Substitutions in an antibody Fv directed at a TRASH domain-containing protein

The target is a TRASH domain-containing protein from Deferribacterales, or possibly one domain of it. Its site centers on two strands and their connecting loop, from Leu36 to Glu47, with Cys64, Ser65 and helical residues such as Cys68 and Lys71 alongside.

Target sequence: MLKFLITGLLIYLAFTLFRKKKVESEQKEISDSVDLVKDEICGTYVEITSPYKVKYYDKIYYFCSKECMDKFIESKKNN

Starting Fv: VH: EVKLVESGGDLVKPGGSLKLSCAASGFTFDDYFMSWVRQTPDKRLEWVATINDDGIYTYYPDSVKGRFTISRDNAKNTLYLQIDSLKSEDTAIYFCARVEDGLYMDYWGQGTSVTVSS VL: DIVMTQSPATLSVTPGDRVSLSCRASQTIRILVHWYQQKSHESPRLLIKFAKTLESGIPSRFSGSGSGSDFTLSINSVEPEDVGVYYCQNARGPSITFGGGTKLEIK

Here is the predicted structure of the unmutated complex.
Amino acid sequence: MLKFLITGLLIYLAFTLFRKKKVESEQKEISDSVDLVKDEICGTYVEITSPYKVKYYDKIYYFCSKECMDKFIESKKNN
Amino acid sequence: EVKLVESGGDLVKPGGSLKLSCAASGFTFDDYFMSWVRQTPDKRLEWVATINDDGIYTYYPDSVKGRFTISRDNAKNTLYLQIDSLKSEDTAIYFCARVEDGLYMDYWGQGTSVTVSS
Amino acid sequence: DIVMTQSPATLSVTPGDRVSLSCRASQTIRILVHWYQQKSHESPRLLIKFAKTLESGIPSRFSGSGSGSDFTLSINSVEPEDVGVYYCQNARGPSITFGGGTKLEIK
């Protein structure tokens, strides 16, 4: 009885360690492959995780900075 | 064939002013951001200005901000750089370059030489 | 500003050697780095964009690698015409900065 419980715990721990190591490797790979999109104001590329974004009609625009985001918003007020 | 030809480089005194031109041909000029990049005598490259395709937004490093003015005339396919309050540090070869999305410069002119000497 | 540090300053090689040129950014720039070659008495020429994408017309002996802050330009078999200065460029803009360059020369 006790031997089977200890063996099962060790297998469980090994499995969780393999899953944790695999998950960490996959997260690093995904982070390195994050899609980049153009900031149309300054011409650089930014991650789609950028906090500087504006939905205009049915498209989301991403920016490198609040300054670029504000320039975009201002450019649309005259339309 | 994409072609960029700079002109207007000269020997000038400190405190003077100079206006550089870059004539563009072989592409739709008003579809592109444009930049000026200078090369100092020690062969270092230094970016000095970028202008967007319609000329509304301009960008400068702090080292030249307030003294350098980039502009463009899309009807003439011409890029300009006005350089005021010239300093000896402004001595360089000035290149104009076509800028693509991602801020890489796929075409460069031959450069025009600016020398600031007392 | 993001500082781009290139090493070595000068690299002397024999034709046929494999060489690697280093570029380090002062902060992460992901893949937003470009590489240029400048031969004597010429304008800079774009070689590699976005760390590893070879520009059209550039020989396949050139390659780029790296992501984050450490980048490498490699030439797998140097030819005499590869003599020149190689620059890396930060493109995490709007500010643009260049490395100080690596001069490649033949022994």

All structures are predictions, and every outcome comes from scoring a modelled interface, not from measurement. Each mutant is compared with the template, the best design up to that point, and only a superior mutant replaces it. Numbering is sequential along each chain rather than by an antibody scheme. Binder residues are labelled heavy-chain or light-chain, and unlabelled residues belong to the target.

Heavy-chain L103M + light-chain P94E is inferior by the score. In the template, heavy-chain Leu103 in CDR-H3 rests on target Gly43 and Thr44, and light-chain Pro94 in CDR-L3 on Cys42. The mutant cannot be placed reliably, so its contacts are unknown and neither substitution can be singled out.

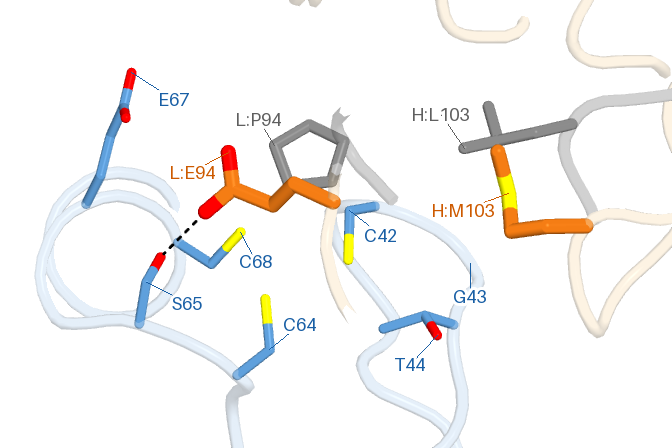
Heavy-chain L103M + light-chain P94E near target Cys42, Gly43 and Thr44, with old side chains gray, new ones orange and target residues blue. The close-ups each come from a single predicted structure, whose polar contacts are dashed; the text counts only contacts that most of the models share.

Heavy-chain G102I scores far below the template. The backbone of this CDR-H3 glycine hydrogen bonds to that of target Gly43, whereas the mutant has no dependable binding mode. So close an approach probably leaves little room for a side chain.

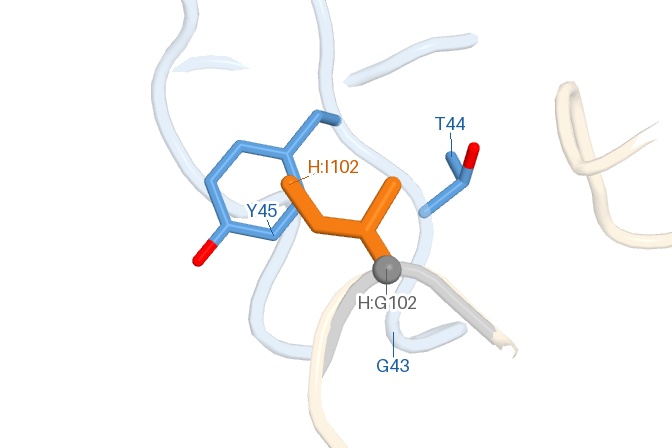
Heavy-chain G102I, laid onto the template's pose, beside target Gly43, Thr44 and Tyr45.

The light-chain I31A mutant is inferior. The CDR-L1 isoleucine lies against target Leu36, and with alanine the placement of the Fv becomes uncertain. The shorter side chain presumably gives up a useful hydrophobic contact.

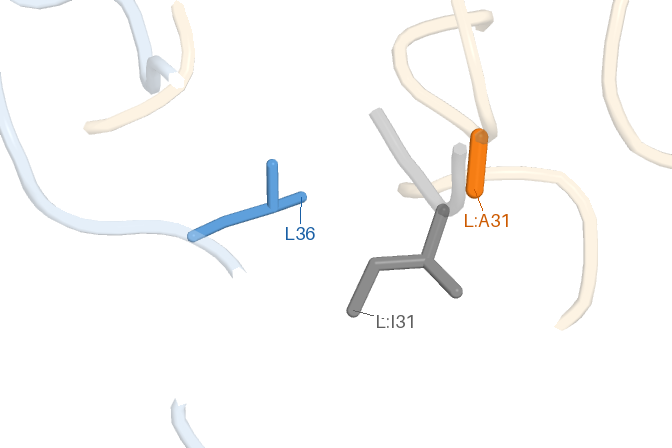
Light-chain I31A beside target Leu36.

Heavy-chain L103I + light-chain L32I leaves the score essentially unchanged. Heavy-chain Ile103 keeps the contacts with Gly43 and Thr44 and adds Cys42. In CDR-L1, light-chain Ile32 only grazes Tyr45, against which the leucine packed, and light-chain Gly93 loses its backbone hydrogen bond to Thr44. Gains and losses may cancel, and the template stays.

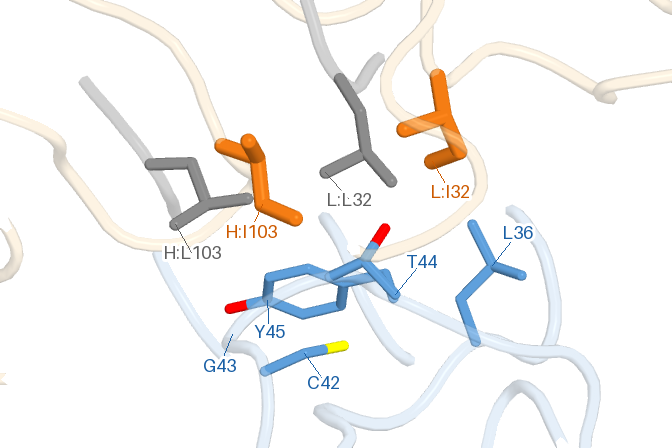
Heavy-chain L103I + light-chain L32I with target Leu36 and Cys42 to Tyr45.

Heavy-chain F33R is superior by the score and becomes the template. The CDR-H1 phenylalanine simply packed on Cys42; arginine keeps that contact and hydrogen bonds to the backbone of Glu40, Ile41 and Cys42. Its guanidinium group, with several donors, seems well suited to the loop's carbonyls. Heavy-chain Thr58 gains a backbone hydrogen bond to Lys71, while heavy-chain Tyr59 exchanges its bond to Ile41 for packing on Glu67 and Cys68. The bond from light-chain Gly93 to Thr44 is lost.

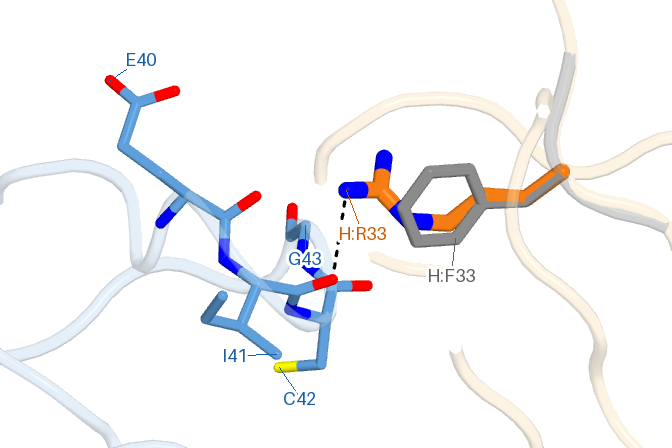
Heavy-chain F33R at target Glu40 to Gly43, with the old binder laid onto the new pose.

With heavy-chain Y59Q + G102D, the mutant is markedly inferior. It removes a CDR-H2 ring that covers Cys42, Glu67, Cys68 and Lys71, and puts a charge where the backbone meets Gly43. No trustworthy pose emerges, and either substitution could be responsible.

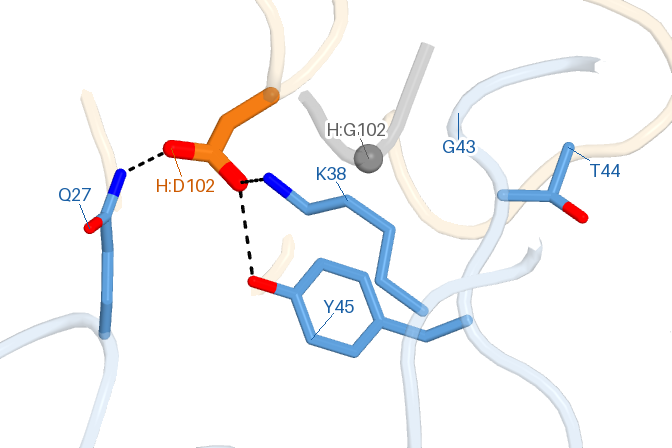
Heavy-chain G102D near target Lys38, Gly43, Thr44 and Tyr45.

Light-chain R92Y ranks below the template. In CDR-L3, the arginine only brushes Thr44 and Cys64, and tyrosine does little more at Thr44 and Glu47, so local contacts explain little. Although light-chain Gly93 regains its bond to Thr44, heavy-chain Thr58 loses Lys71 and heavy-chain Tyr59 loses Glu67 and Cys68, which suggests a shift of the whole Fv.

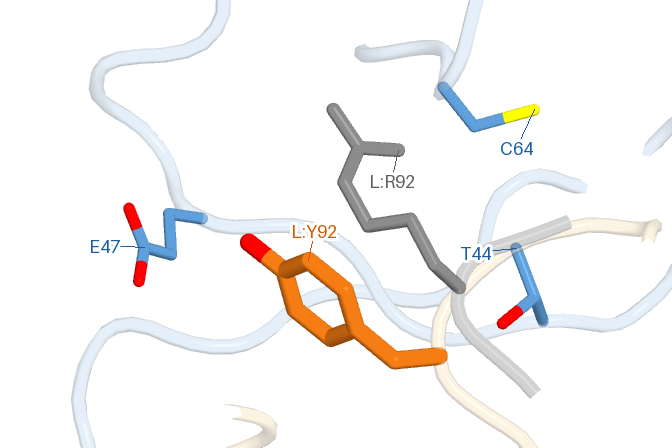
Light-chain R92Y with target Thr44, Glu47 and Cys64.

Light-chain F50M is on a par with the template and is not retained. The CDR-L2 phenylalanine contacts Ile30 and Tyr45, and methionine only Tyr45. A flexible hydrophobic side chain apparently serves about as well as the ring.

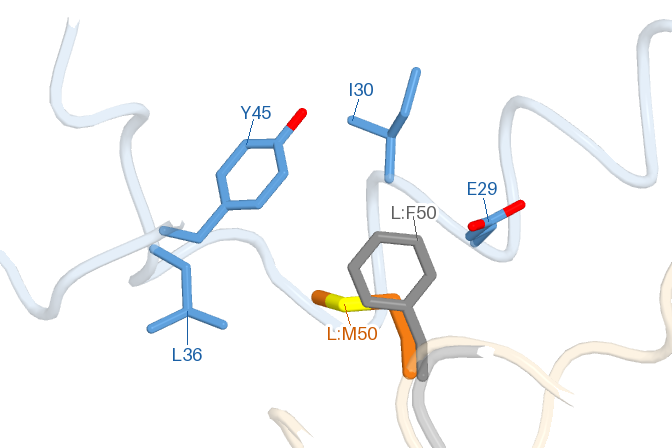
Light-chain F50M near target Ile30 and Tyr45.

Heavy-chain G102I, now on the template carrying heavy-chain Arg33, is far inferior. The glycine's backbone pairing with Gly43 again gives way to an unreliable model, so the arginine does not appear to compensate for bulk here.

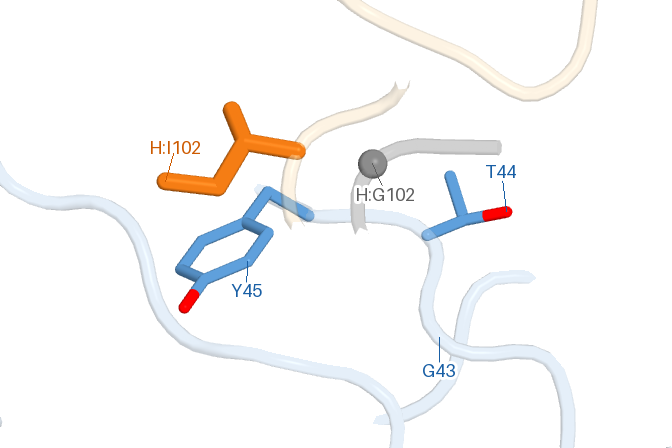
Heavy-chain G102I next to target Gly43, Thr44 and Tyr45.

By the score, light-chain P94L is inferior. Leucine keeps the proline's contacts with Cys42 and Cys68 and adds Cys64, and light-chain Arg92 forms a salt bridge with Glu47. However, heavy-chain Thr58 and Tyr59 both lose Lys71, and the latter also loses Cys68. The larger residue may displace CDR-H2 from the helix.

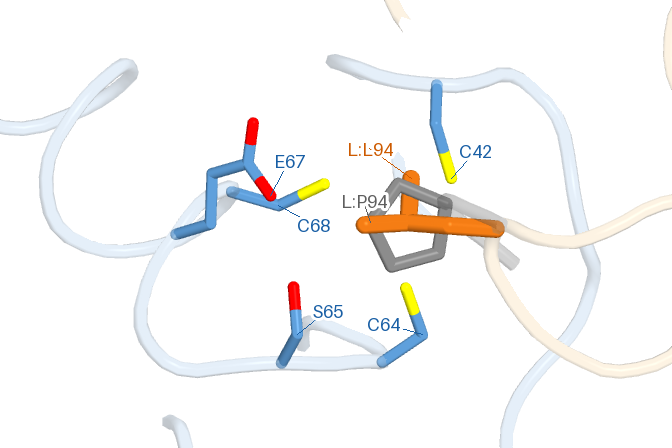
Light-chain P94L among target Cys42, Cys64 and Cys68.

Heavy-chain R33T also gives an inferior mutant. Threonine makes no stable contact with the target and is probably too short to reach the backbone that arginine bonded. Packing of heavy-chain Tyr59 on Cys68 and light-chain Pro94 on Cys42 disappears as well.

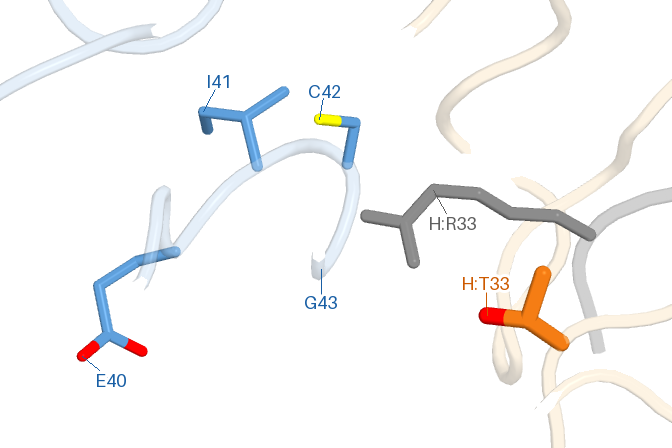
Heavy-chain R33T facing target Glu40 to Gly43.

Heavy-chain Y57F + light-chain R30T proves superior, and both substitutions are carried forward. In CDR-H2, phenylalanine packs on Ile41 and Lys71 as tyrosine did. In CDR-L1, threonine still touches Glu47 but gives up the arginine's salt bridge. Elsewhere, heavy-chain Asp31 gains a salt bridge with Lys20 and light-chain Arg92 a backbone hydrogen bond to Thr44, while heavy-chain Arg98 approaches the like-charged Arg19 and heavy-chain Tyr59 leaves Cys68. The contacts do not clearly explain the gain, and neither substitution is tested alone.

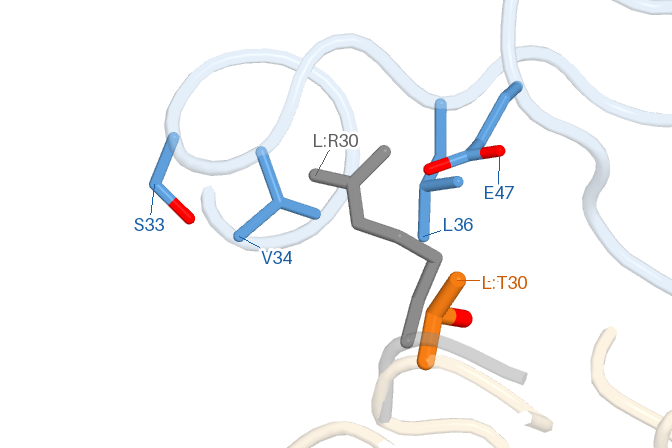
Light-chain R30T near target Val34, Leu36 and Glu47.

Heavy-chain Y59F is superior by a wide margin and enters the template. Tyrosine packed on Cys42, Glu67 and Lys71 without a hydrogen bond; phenylalanine also reaches Ile41 and Cys68. Removing an unpaired hydroxyl plausibly lets the ring settle between loop and helix. Heavy-chain Arg33, Phe57 and Asp101 gain packing on Gly43, Ser75 and Tyr45, respectively, although light-chain Arg92 loses its bond to Thr44.

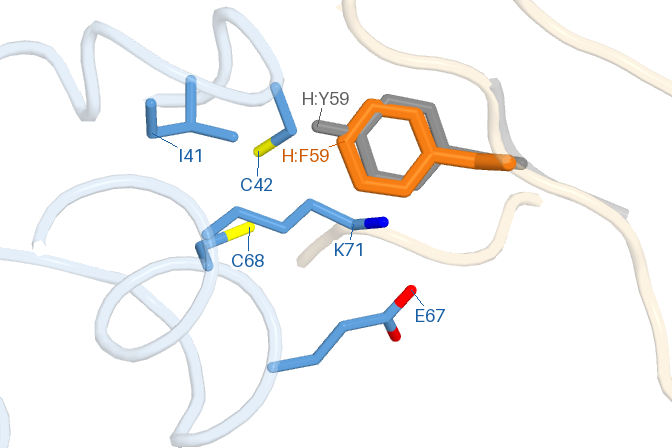
Heavy-chain Y59F with target Ile41, Cys42, Glu67, Cys68 and Lys71.

Light-chain I31L + L32S is inferior to this template. Light-chain Leu31 keeps Val34 but loses Leu36, and light-chain Ser32 scarcely reaches Tyr45. Light-chain Arg92 gains contacts, but the new heavy-chain packing on Gly43, Ser75 and Tyr45 is undone. Reduced hydrophobic cover of the strands is a likely cause, though the two effects cannot be separated.

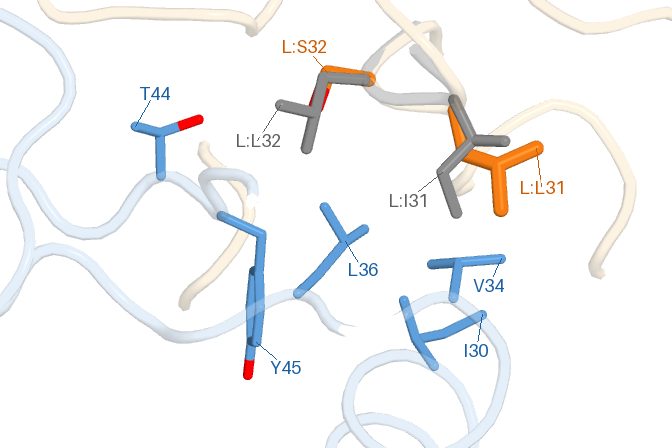
Light-chain I31L + L32S near target Val34, Leu36 and Tyr45.

The score falls sharply with heavy-chain L103D. Aspartate hydrogen bonds to Thr44 but lacks the leucine's packing on Gly43, and heavy-chain Arg33 loses its bonds to Glu40 and Ile41. Despite new contacts elsewhere, a carboxylate seems poorly suited to this close-packed position.

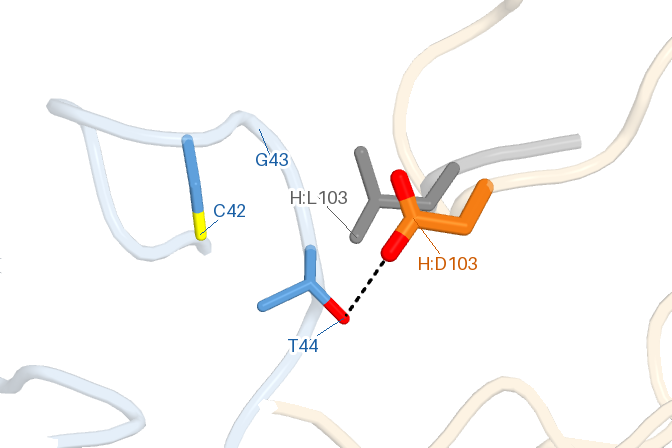
Heavy-chain L103D with target Cys42, Gly43 and Thr44.

Heavy-chain L103Y is likewise far inferior. Tyrosine touches Thr44 but not Gly43, and hydrogen bonds from heavy-chain Tyr107 to Arg19 and from light-chain Arg92 to the Cys64 backbone are lost. Together with the earlier substitutions here, this suggests a space that fits a compact, branched aliphatic side chain.

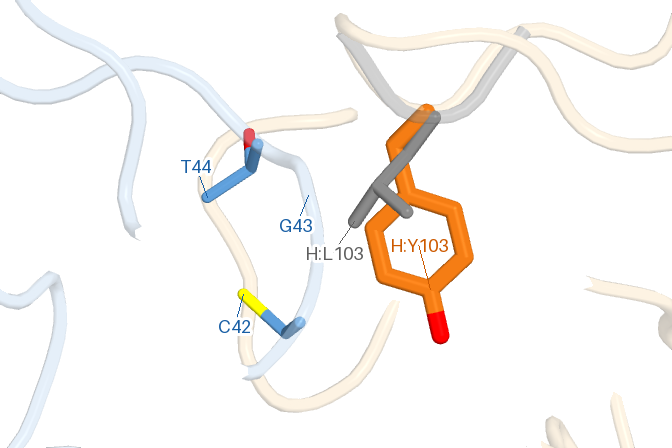
Heavy-chain L103Y with target Cys42, Gly43 and Thr44.

Heavy-chain R33K + light-chain A91H yields a much inferior score. Lysine keeps the charge and the packing on Cys42, but none of the arginine's hydrogen bonds. In CDR-L3, histidine packs on and bonds to Thr44, which alanine bonded through its backbone. The missing loop bonds are a plausible cause, but the added bulk of histidine may contribute.

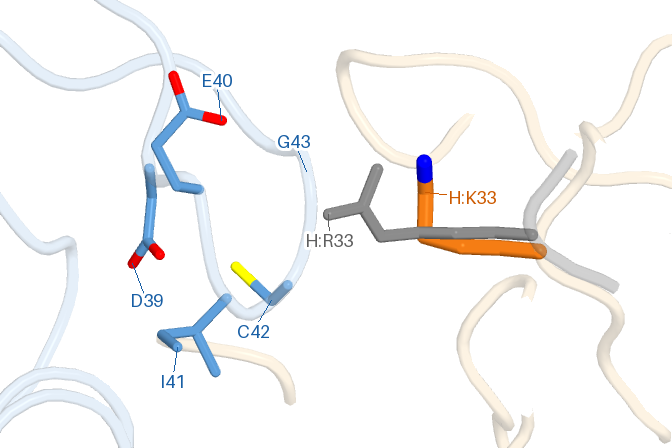
Heavy-chain R33K facing target Glu40 to Gly43.

For light-chain P94K, the result is inferior by the score. Lysine retains Cys42 and Cys68, reaches Cys64 and forms a salt bridge with Glu67. Meanwhile, heavy-chain Phe57, Asp101 and Tyr107 lose Ser75, Tyr45 and Arg19, respectively. As with leucine, local gains accompany losses elsewhere, suggesting that the small, rigid proline better preserves the overall fit.

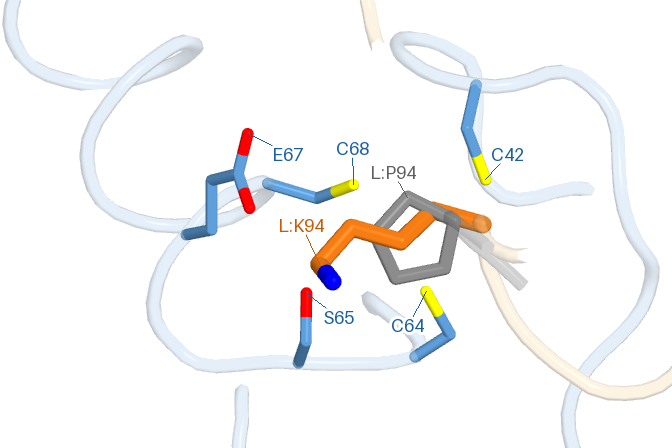
Light-chain P94K with target Cys42, Cys64, Glu67 and Cys68.

The best design carries heavy-chain F33R + Y57F + Y59F and light-chain R30T. It is far superior to the starting Fv by the score, and its interface is predicted with confidence.

Final Fv: VH: EVKLVESGGDLVKPGGSLKLSCAASGFTFDDYRMSWVRQTPDKRLEWVATINDDGIFTFYPDSVKGRFTISRDNAKNTLYLQIDSLKSEDTAIYFCARVEDGLYMDYWGQGTSVTVSS VL: DIVMTQSPATLSVTPGDRVSLSCRASQTITILVHWYQQKSHESPRLLIKFAKTLESGIPSRFSGSGSGSDFTLSINSVEPEDVGVYYCQNARGPSITFGGGTKLEIK

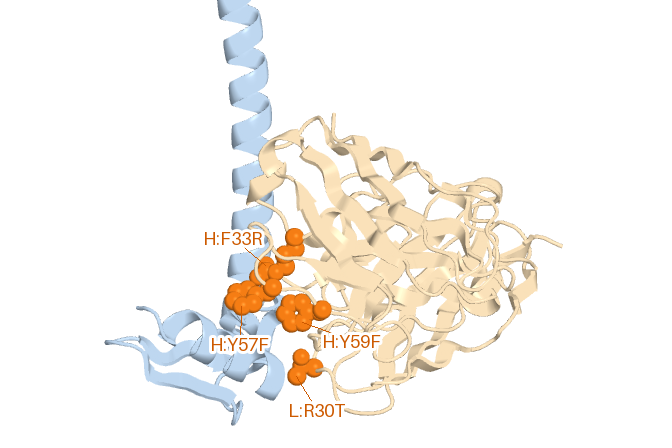
The final complex, with the target pale blue, the binder pale orange and side chains that differ from the start as orange spheres.

The predictions favor a binder that grips the target's Glu40 to Gly43 loop by its backbone and packs hydrophobic side chains around it. Heavy-chain position 33 is best served by arginine, and position 59 by phenylalanine between loop and helix, next to another aromatic ring at 57. In CDR-H3, they favor glycine at 102 and leucine, or perhaps isoleucine, at 103, with heavy-chain Asp101 paired to Lys38 throughout the accepted designs. On the light chain, they favor Ile31 and Leu32 over Leu36 and Tyr45, a hydrophobic residue at 50, arginine over tyrosine at 92, and proline at 94. The substitutions to avoid, by these predictions, add a side chain at heavy-chain 102, place an acid or a large ring at heavy-chain 103, shorten the hydrophobic residues of CDR-L1, or gain a local contact at the expense of the wider interface.